Biochemist: How does a nanobody grip a site where greasy helical side chains lie among acidic ones? The target is an acyl carrier protein from Mycoplasmatota.

Its sequence is: MEILSVINNIAKKKKMAVTINDSNINKSYKELGIDSLDLFDIIVELESEFNIEFSDEKLMKIKTINDLILYIKELKK

The starting nanobody is: QVQLVESGGGLVQAGGSLRLSCAASGITSSIRVMGWYRQAPGKERELVAGILSGGLVKYYADSVKGRFTISRDNAKNTVYLQMNSLKPEDTAVYYCAARERGLARFSYWGQGTQVTVSS

Predicted starting complex, target first:
């Protein structure tokens, strides 16, 4: 399953108002209306879905969904 | 298996402070997330604060941001919730919860500790 598709499925399950696409993938979490609790849930569900573990330090530097996708791709190599 | 034991609850006047502790025992290396939930009478349980196993990424509910601080002492396998500027609406049973690596839901829960904030 494509990484973006999985992110959007999680957002839908959490009843978030946002759908991520090419036009907004580089917007900040704030601009997308994703609060810190939503992001926390997304992060933990992604770790489960892809069987990966994010570094706390790297997570603190990631500001966009595109950055998160790239990090997931790096961990899956 | 993991066991969680909360402590530090009690009765305090509005504006006061309390520090909750959650001691984890058992196979604690499997834990990825620890958090504090609370449940007031007649209300649904709500997530108040969470912390990842790295100790740097923390989350707070808007209602407590700026007043509550979550922290983790990995050497003691203990998570703390420092609650400052307490309000009567903070009155609830506070539960420690833990989520294992690779799982999407909290699997371990403490028995709860009562926090009562009087006006």
């Amino acid at each position: 399953m494509e990484i973006l598709s999985v992110i959007n499925n999680i957002a839908k399950k959490k009843k978030m108002a946002v759908t991520i696409n090419d036009s907004n993938i580089n917007k900040s979490y704030k601009e997308l209306g994703i609060d810190s609790l939503d992001l926390f849930d997304i992060i933990v569900e992604l770790e489960s879905e892809f069987n990966i573990e994010f570094s706390d330090e790297k997570l603190m530097k990631i500001k966009t969904i595109n950055d998160l996708i790239l990090y997931i791709k790096e961990l899956k190599k | 298996q993991v066991q969680l034991v909360e402590s530090g609850g009690g009765l305090v006047q509005a504006g006061g402070s309390l520090r909750l502790s959650c001691a984890a025992s058992g196979i604690t290396s499997s834990i990825r997330v620890m958090g504090w939930y609370r449940q007031a009478p007649g209300k649904e349980r709500e997530l108040v604060a969470g912390i990842l196993s790295g100790g740097l990424v923390k989350y707070y509910a808007d209602s407590v941001k700026g007043r509550f601080t979550i922290s983790r002492d990995n050497a003691k396998n203990t998570v703390y919730l420092q609650m400052n500027s307490l309000k009567p609406e903070d009155t609830a049973v506070y539960y420690c919860a833990a989520r294992e690596r690779g799982l999407a839901r909290f699997s371990y829960w403490g028995q709860g500790t009562q926090v009562t904030v009087s006006s």

Structural biologist: It has to cover nonpolar surface while leaving carboxylates either solvated or paired. Here the target's Phe40 and Val44 form a hydrophobic patch, with Glu47, Glu53 and Asp56 nearby. All the structures and outcomes I describe are computed predictions, and real binding may differ. Numbering runs sequentially along each chain, not by an antibody scheme.

Biochemist: What does p.Arg101Asn do in CDR3?

Structural biologist: The mutant ranks lower, so the starting design remains the incumbent, our best so far. Arg101 forms a salt bridge with the target's Glu53, whereas the asparagine mutant has no reliably predicted pose. A short, neutral amide probably cannot replace arginine's reach and charge.

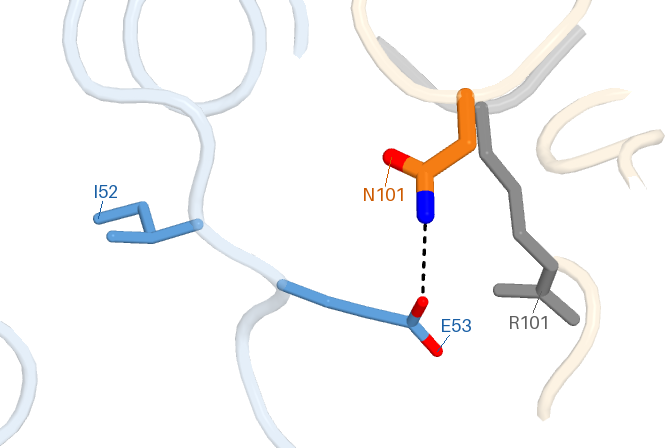
The p.Arg101Asn site, with the old side chain gray, the new one orange and target residues Ile52 and Glu53 blue. In every panel, a dashed line is a polar contact in that particular model; some don't hold up in repeat predictions, and the text doesn't count them.

Biochemist: And p.Val33Ala, in CDR1?

Structural biologist: Predicted binding is improved, and this becomes the incumbent. Valine lies against the target's Phe40 and Val44, while alanine keeps only Phe40. However, the binder's Tyr59 now reaches target Leu39, and its Phe106 meets Phe40. Trimming the branched side chain may let the surrounding surfaces settle together.

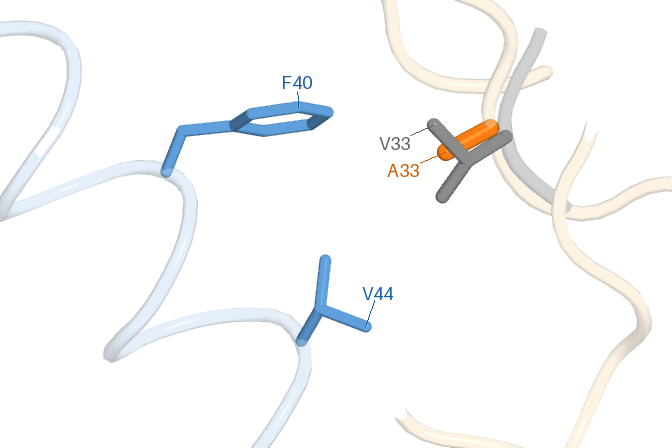
The p.Val33Ala site with target residues Phe40 and Val44.

Biochemist: What about p.Phe106Leu in CDR3?

Structural biologist: It is expected to be a weaker binder, so phenylalanine stays. Its ring rests on the target's Phe40, but leucine finds no lasting contact. The binder's Arg105 gains a salt bridge to target Glu45 and contact with Ser48, which apparently do not make up for the lost aromatic packing.

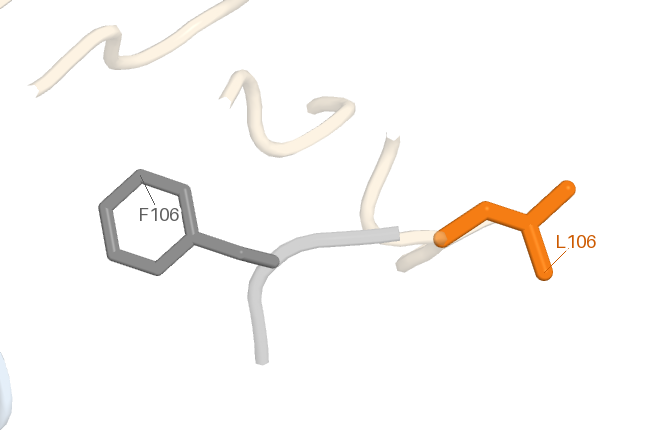
The p.Phe106Leu site, with the old binder laid onto the new pose and no target residue close enough to draw.

Biochemist: How does p.Ala104Leu fare in the same loop?

Structural biologist: It ranks far lower and is dropped. Alanine only grazes the target's Glu45 and Ser48, while leucine presses against Ser48. A bulky hydrocarbon may suit this polar edge poorly, though the contacts alone do not explain so large a fall.

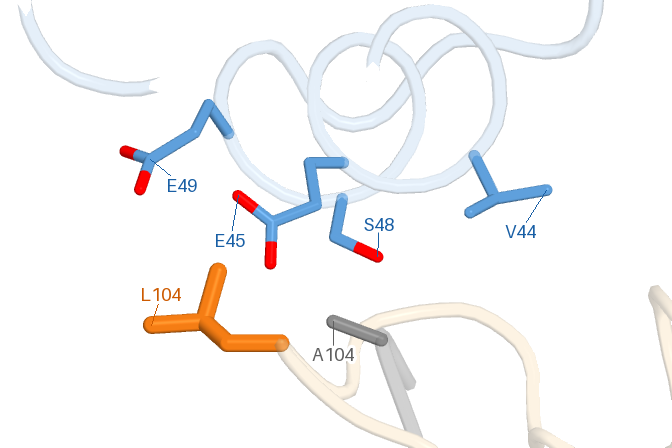
The p.Ala104Leu site with target residues Val44, Glu45, Ser48 and Glu49.

Biochemist: What happens with p.Arg101Tyr?

Structural biologist: Predicted binding is greatly reduced, and arginine stays. The salt bridge to target Glu53 is lost, and the mutant cannot be placed with confidence. Tyrosine is large but neutral, which suggests that size is no substitute for positive charge here.

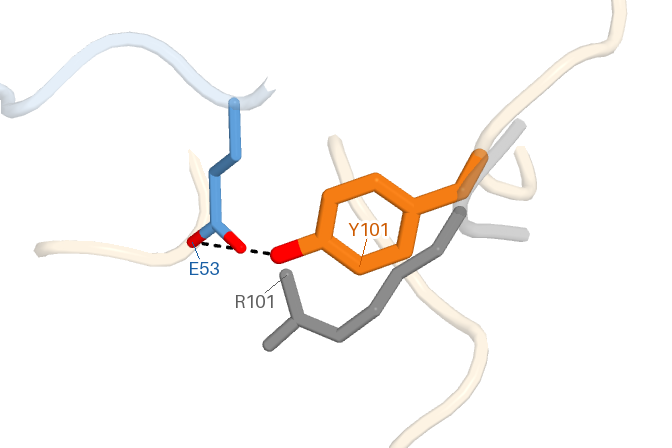
The p.Arg101Tyr site with target residue Glu53.

Biochemist: And p.Lys58His, in CDR2?

Structural biologist: This mutant ranks lower, so lysine is retained. Both side chains merely brush the target's Ser36, and the contacts offer no explanation for the difference.

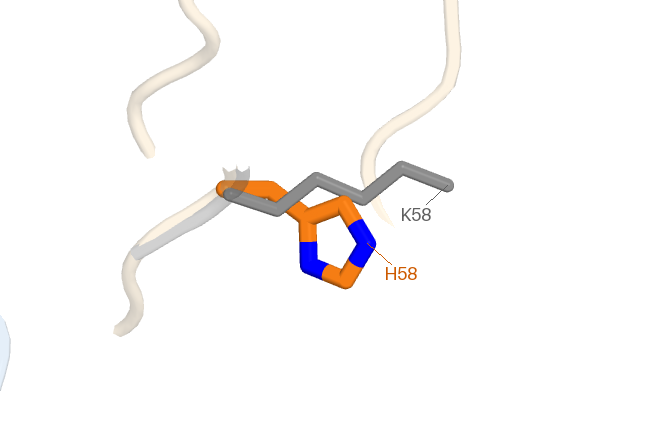
The p.Lys58His site, with no target residue near enough to draw.

Biochemist: What does p.Arg32Val do in CDR1?

Structural biologist: It is expected to be a much weaker binder and is set aside. Arg32 lies against the target's Glu47 and Glu53, forms salt bridges with both, and hydrogen-bonds to the backbone of Phe54. With valine, no dependable pose emerges. Its side chain has neither charge nor hydrogen-bond donors, so the mutation probably removes a polar anchor.

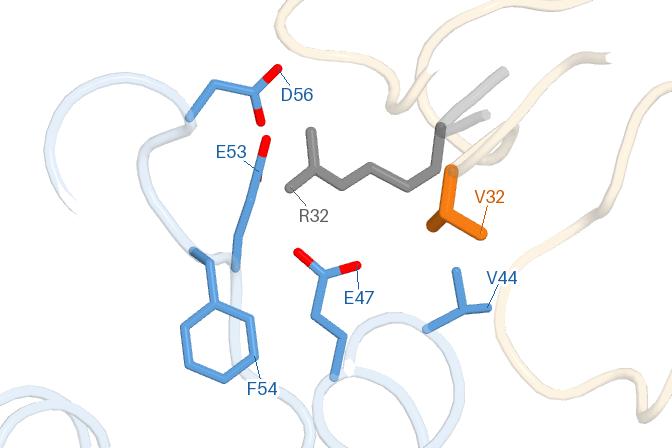
The p.Arg32Val site with target residues Val44, Glu47, Glu53, Phe54 and Asp56.

Biochemist: How about p.Leu103Ser in CDR3?

Structural biologist: Predicted binding is essentially unchanged, and the incumbent keeps leucine. Either residue only skims the target's Val44 and Ser48. Since a small polar group does about as well as a larger greasy one, this side chain seems to contribute little.

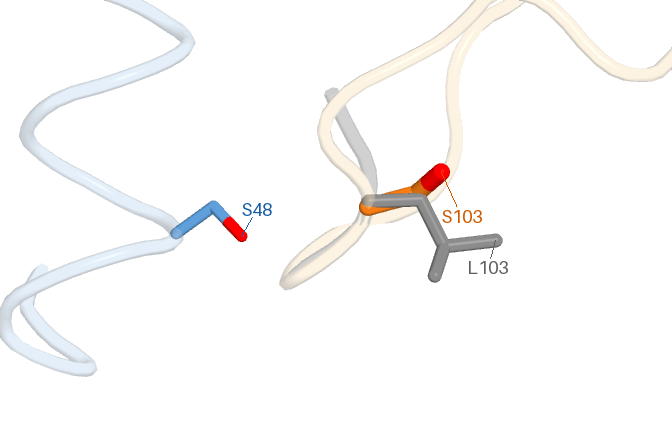
The p.Leu103Ser site with target residue Ser48.

Biochemist: And next door, p.Gly102Thr?

Structural biologist: That ranks far lower, so glycine remains. The Gly102 backbone hydrogen-bonds to the target's Ser48, while the threonine mutant's pose is uncertain. Glycine allows close approaches and backbone angles that a branched residue resists, and the loop may need that freedom.

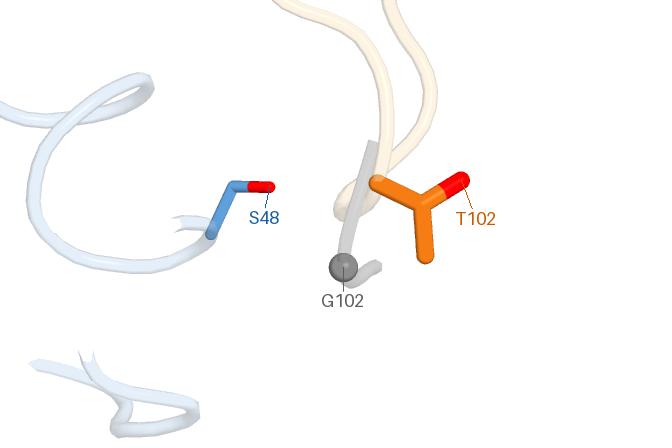
The p.Gly102Thr site with target residue Ser48.

Biochemist: What comes of p.Val57Ala in CDR2?

Structural biologist: It is expected to be a stronger binder, and the mutation joins p.Val33Ala in the incumbent. Valine touches the target's Asp56 and Leu59. Alanine gives up Leu59 but keeps both the packing and the backbone hydrogen bond with Asp56. Elsewhere, binder Tyr59 gains target Ile43, and binder Leu56 loses target Met60. The backbone seems to do the main work here, perhaps more comfortably with a smaller side chain.

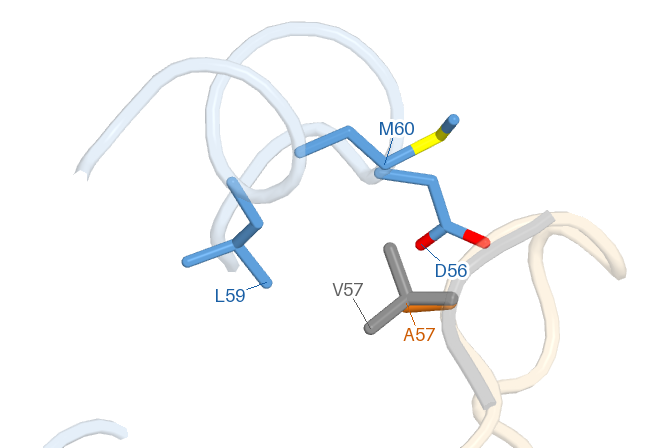
The p.Val57Ala site with target residues Asp56, Leu59 and Met60.

Biochemist: What about p.Arg99Ile in CDR3?

Structural biologist: It ranks higher and is carried forward too. Arginine rests on the target's Val44 without forming a salt bridge, whereas isoleucine covers both Val44 and Phe40. Binder Leu56 also regains target Met60, and binder Ala104 meets Val44. A hydrocarbon probably suits this nonpolar patch better than a charge with no partner on the target.

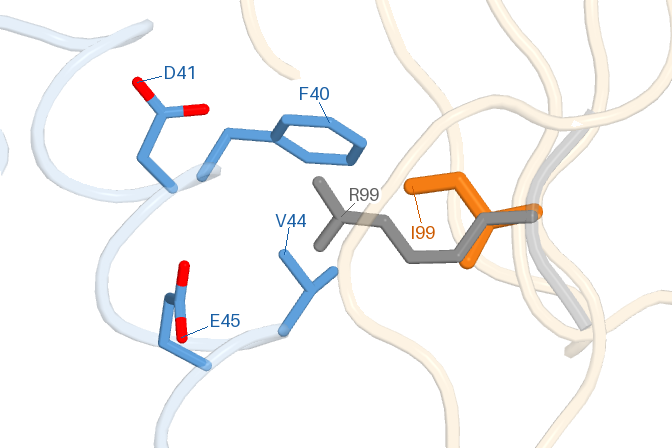
The p.Arg99Ile site with target residues Phe40, Asp41, Val44 and Glu45.

Biochemist: Back in CDR2, how does p.Ala57Tyr fare?

Structural biologist: Predicted binding is sharply reduced, so alanine stays. Tyrosine preserves the interactions with target Asp56 and adds Ile43 and Leu59. But binder Tyr59 loses target Leu39, and the framework's Ala61 loses target Leu37. The ring may prop the neighbouring surface away, which fits the preference for alanine over valine.

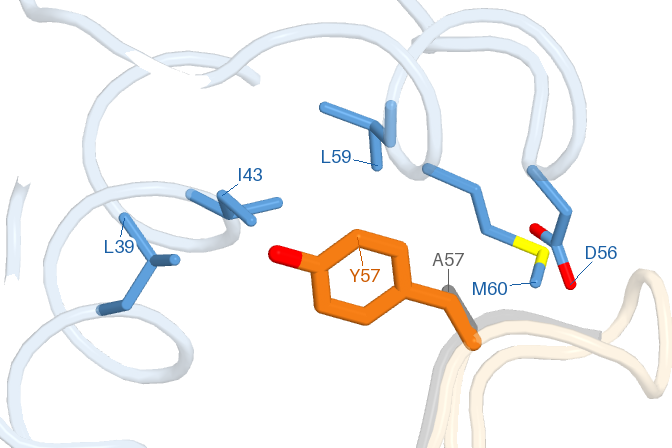
The p.Ala57Tyr site with target residues Leu39, Ile43, Asp56, Leu59 and Met60.

Biochemist: And p.Arg101Gly in CDR3?

Structural biologist: The mutant ranks lower and is not kept. Glycine makes no persistent contact in place of the salt bridge to target Glu53, and binder Ala104 comes off target Val44. Asparagine, tyrosine and glycine differ widely in shape, so the missing charge is their likeliest shared cost.

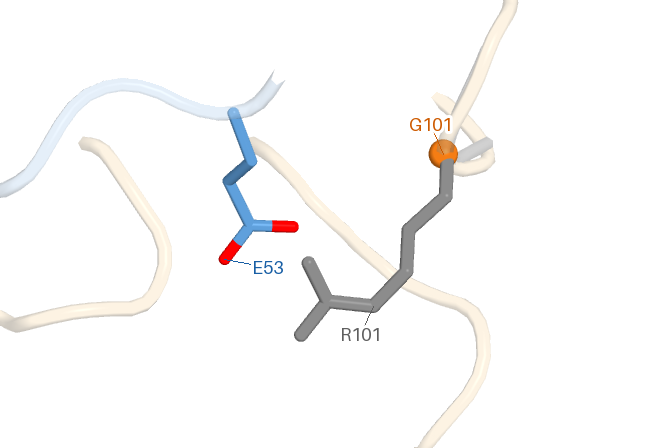
The p.Arg101Gly site with target residue Glu53.

Biochemist: What does p.Leu52Lys do in CDR2?

Structural biologist: It is expected to be a far weaker binder, and the incumbent stands. Leucine sits on the target's Phe40; lysine instead pairs with Glu47 and touches Leu59, as binder Ala57 now does too. Meanwhile binder Arg32 loses target Glu53 and the Phe54 backbone, turning to pack against Val44 and hydrogen-bond to its backbone. The new salt bridge seems to come at the price of hydrophobic packing and an established polar network.

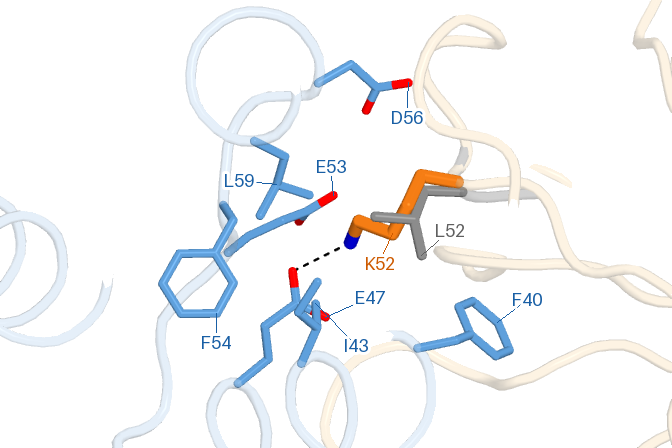
The p.Leu52Lys site with target residues including Phe40, Glu47, Glu53, Phe54 and Leu59.

Biochemist: How about p.Gly50Thr, also in CDR2?

Structural biologist: It ranks about the same, so glycine is retained. Threonine turns a glancing contact with target Phe40 into fuller packing, but binder Ala61 loses target Leu37 and binder Ile99 loses target Val44. The gain and losses may roughly cancel.

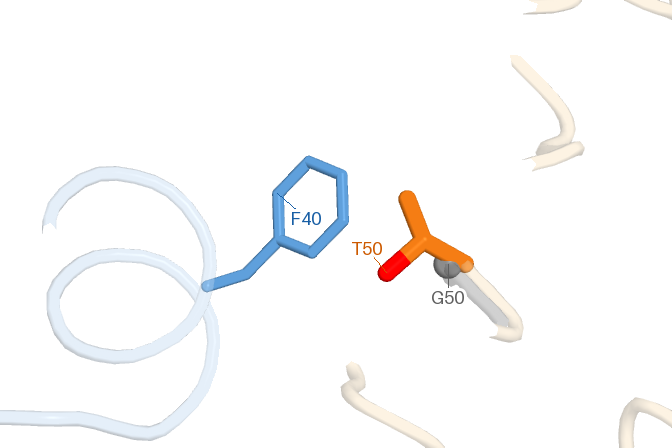
The p.Gly50Thr site with target residue Phe40.

Biochemist: And p.Ala33Phe in CDR1?

Structural biologist: Predicted binding is greatly reduced, and alanine stays. Both residues touch the target's Phe40, but with the ring present, binder Ile99 leaves Phe40 and Val44, and binder Gly102 loses its hydrogen bond to target Ser48. Binder Arg32 gains a salt bridge to target Asp56, and binder Arg105 pairs with target Glu45 and touches Ser48, without making up the loss. Bulk here probably displaces CDR3, consistent with alanine also outranking valine.

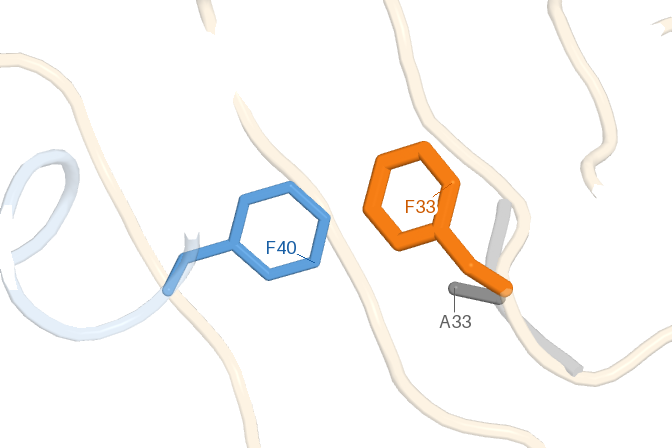
The p.Ala33Phe site with target residue Phe40.

Biochemist: Which design comes out best overall?

Structural biologist: The one carrying p.Val33Ala + p.Val57Ala + p.Arg99Ile. It ranks far higher than the start, and its interface is predicted with confidence.

Its sequence is: QVQLVESGGGLVQAGGSLRLSCAASGITSSIRAMGWYRQAPGKERELVAGILSGGLAKYYADSVKGRFTISRDNAKNTVYLQMNSLKPEDTAVYYCAAIERGLARFSYWGQGTQVTVSS

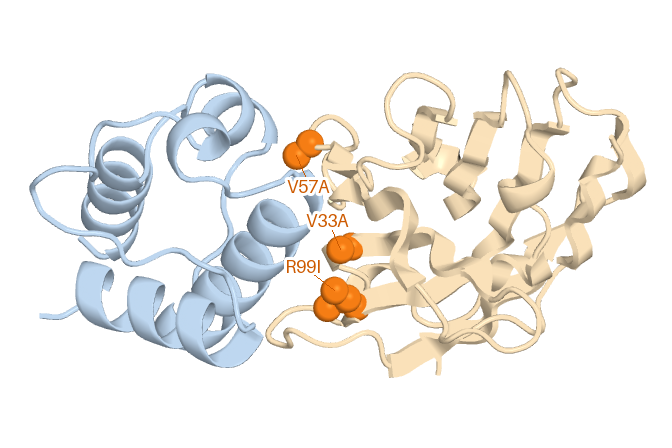
The whole final complex, with the target pale blue, the binder pale orange and the side chains that differ from the start as orange spheres.

Biochemist: So what does this target want from a binder?

Structural biologist: The predictions favor a close-fitting nonpolar cover for its Phe40, supplied by the binder's Ala33, Leu47, Leu52, Tyr59, Ile99 and Phe106. Isoleucine is preferred to arginine at 99, and an aromatic ring to leucine at 106. Beside that patch, they favor arginine at binder positions 32 and 101, the former pairing with target Glu47 and Glu53, the latter with Glu53.

Backbone hydrogen bonds complete the modelled interface, notably from binder residues 55 to 57 to target Asp56, and from binder Gly102 to target Ser48. Small residues seem to make room for this fit: alanine at 33, 57 and 104, and glycine at 102. Positions 50 and 103 each tolerate the substitution tried.

The predictions argue against bulk at 33, 57, 102 or 104, against removing either paired arginine, and against lysine at 52, however acidic the target. A new contact is worth having only if the surrounding interface does not lose more to accommodate it.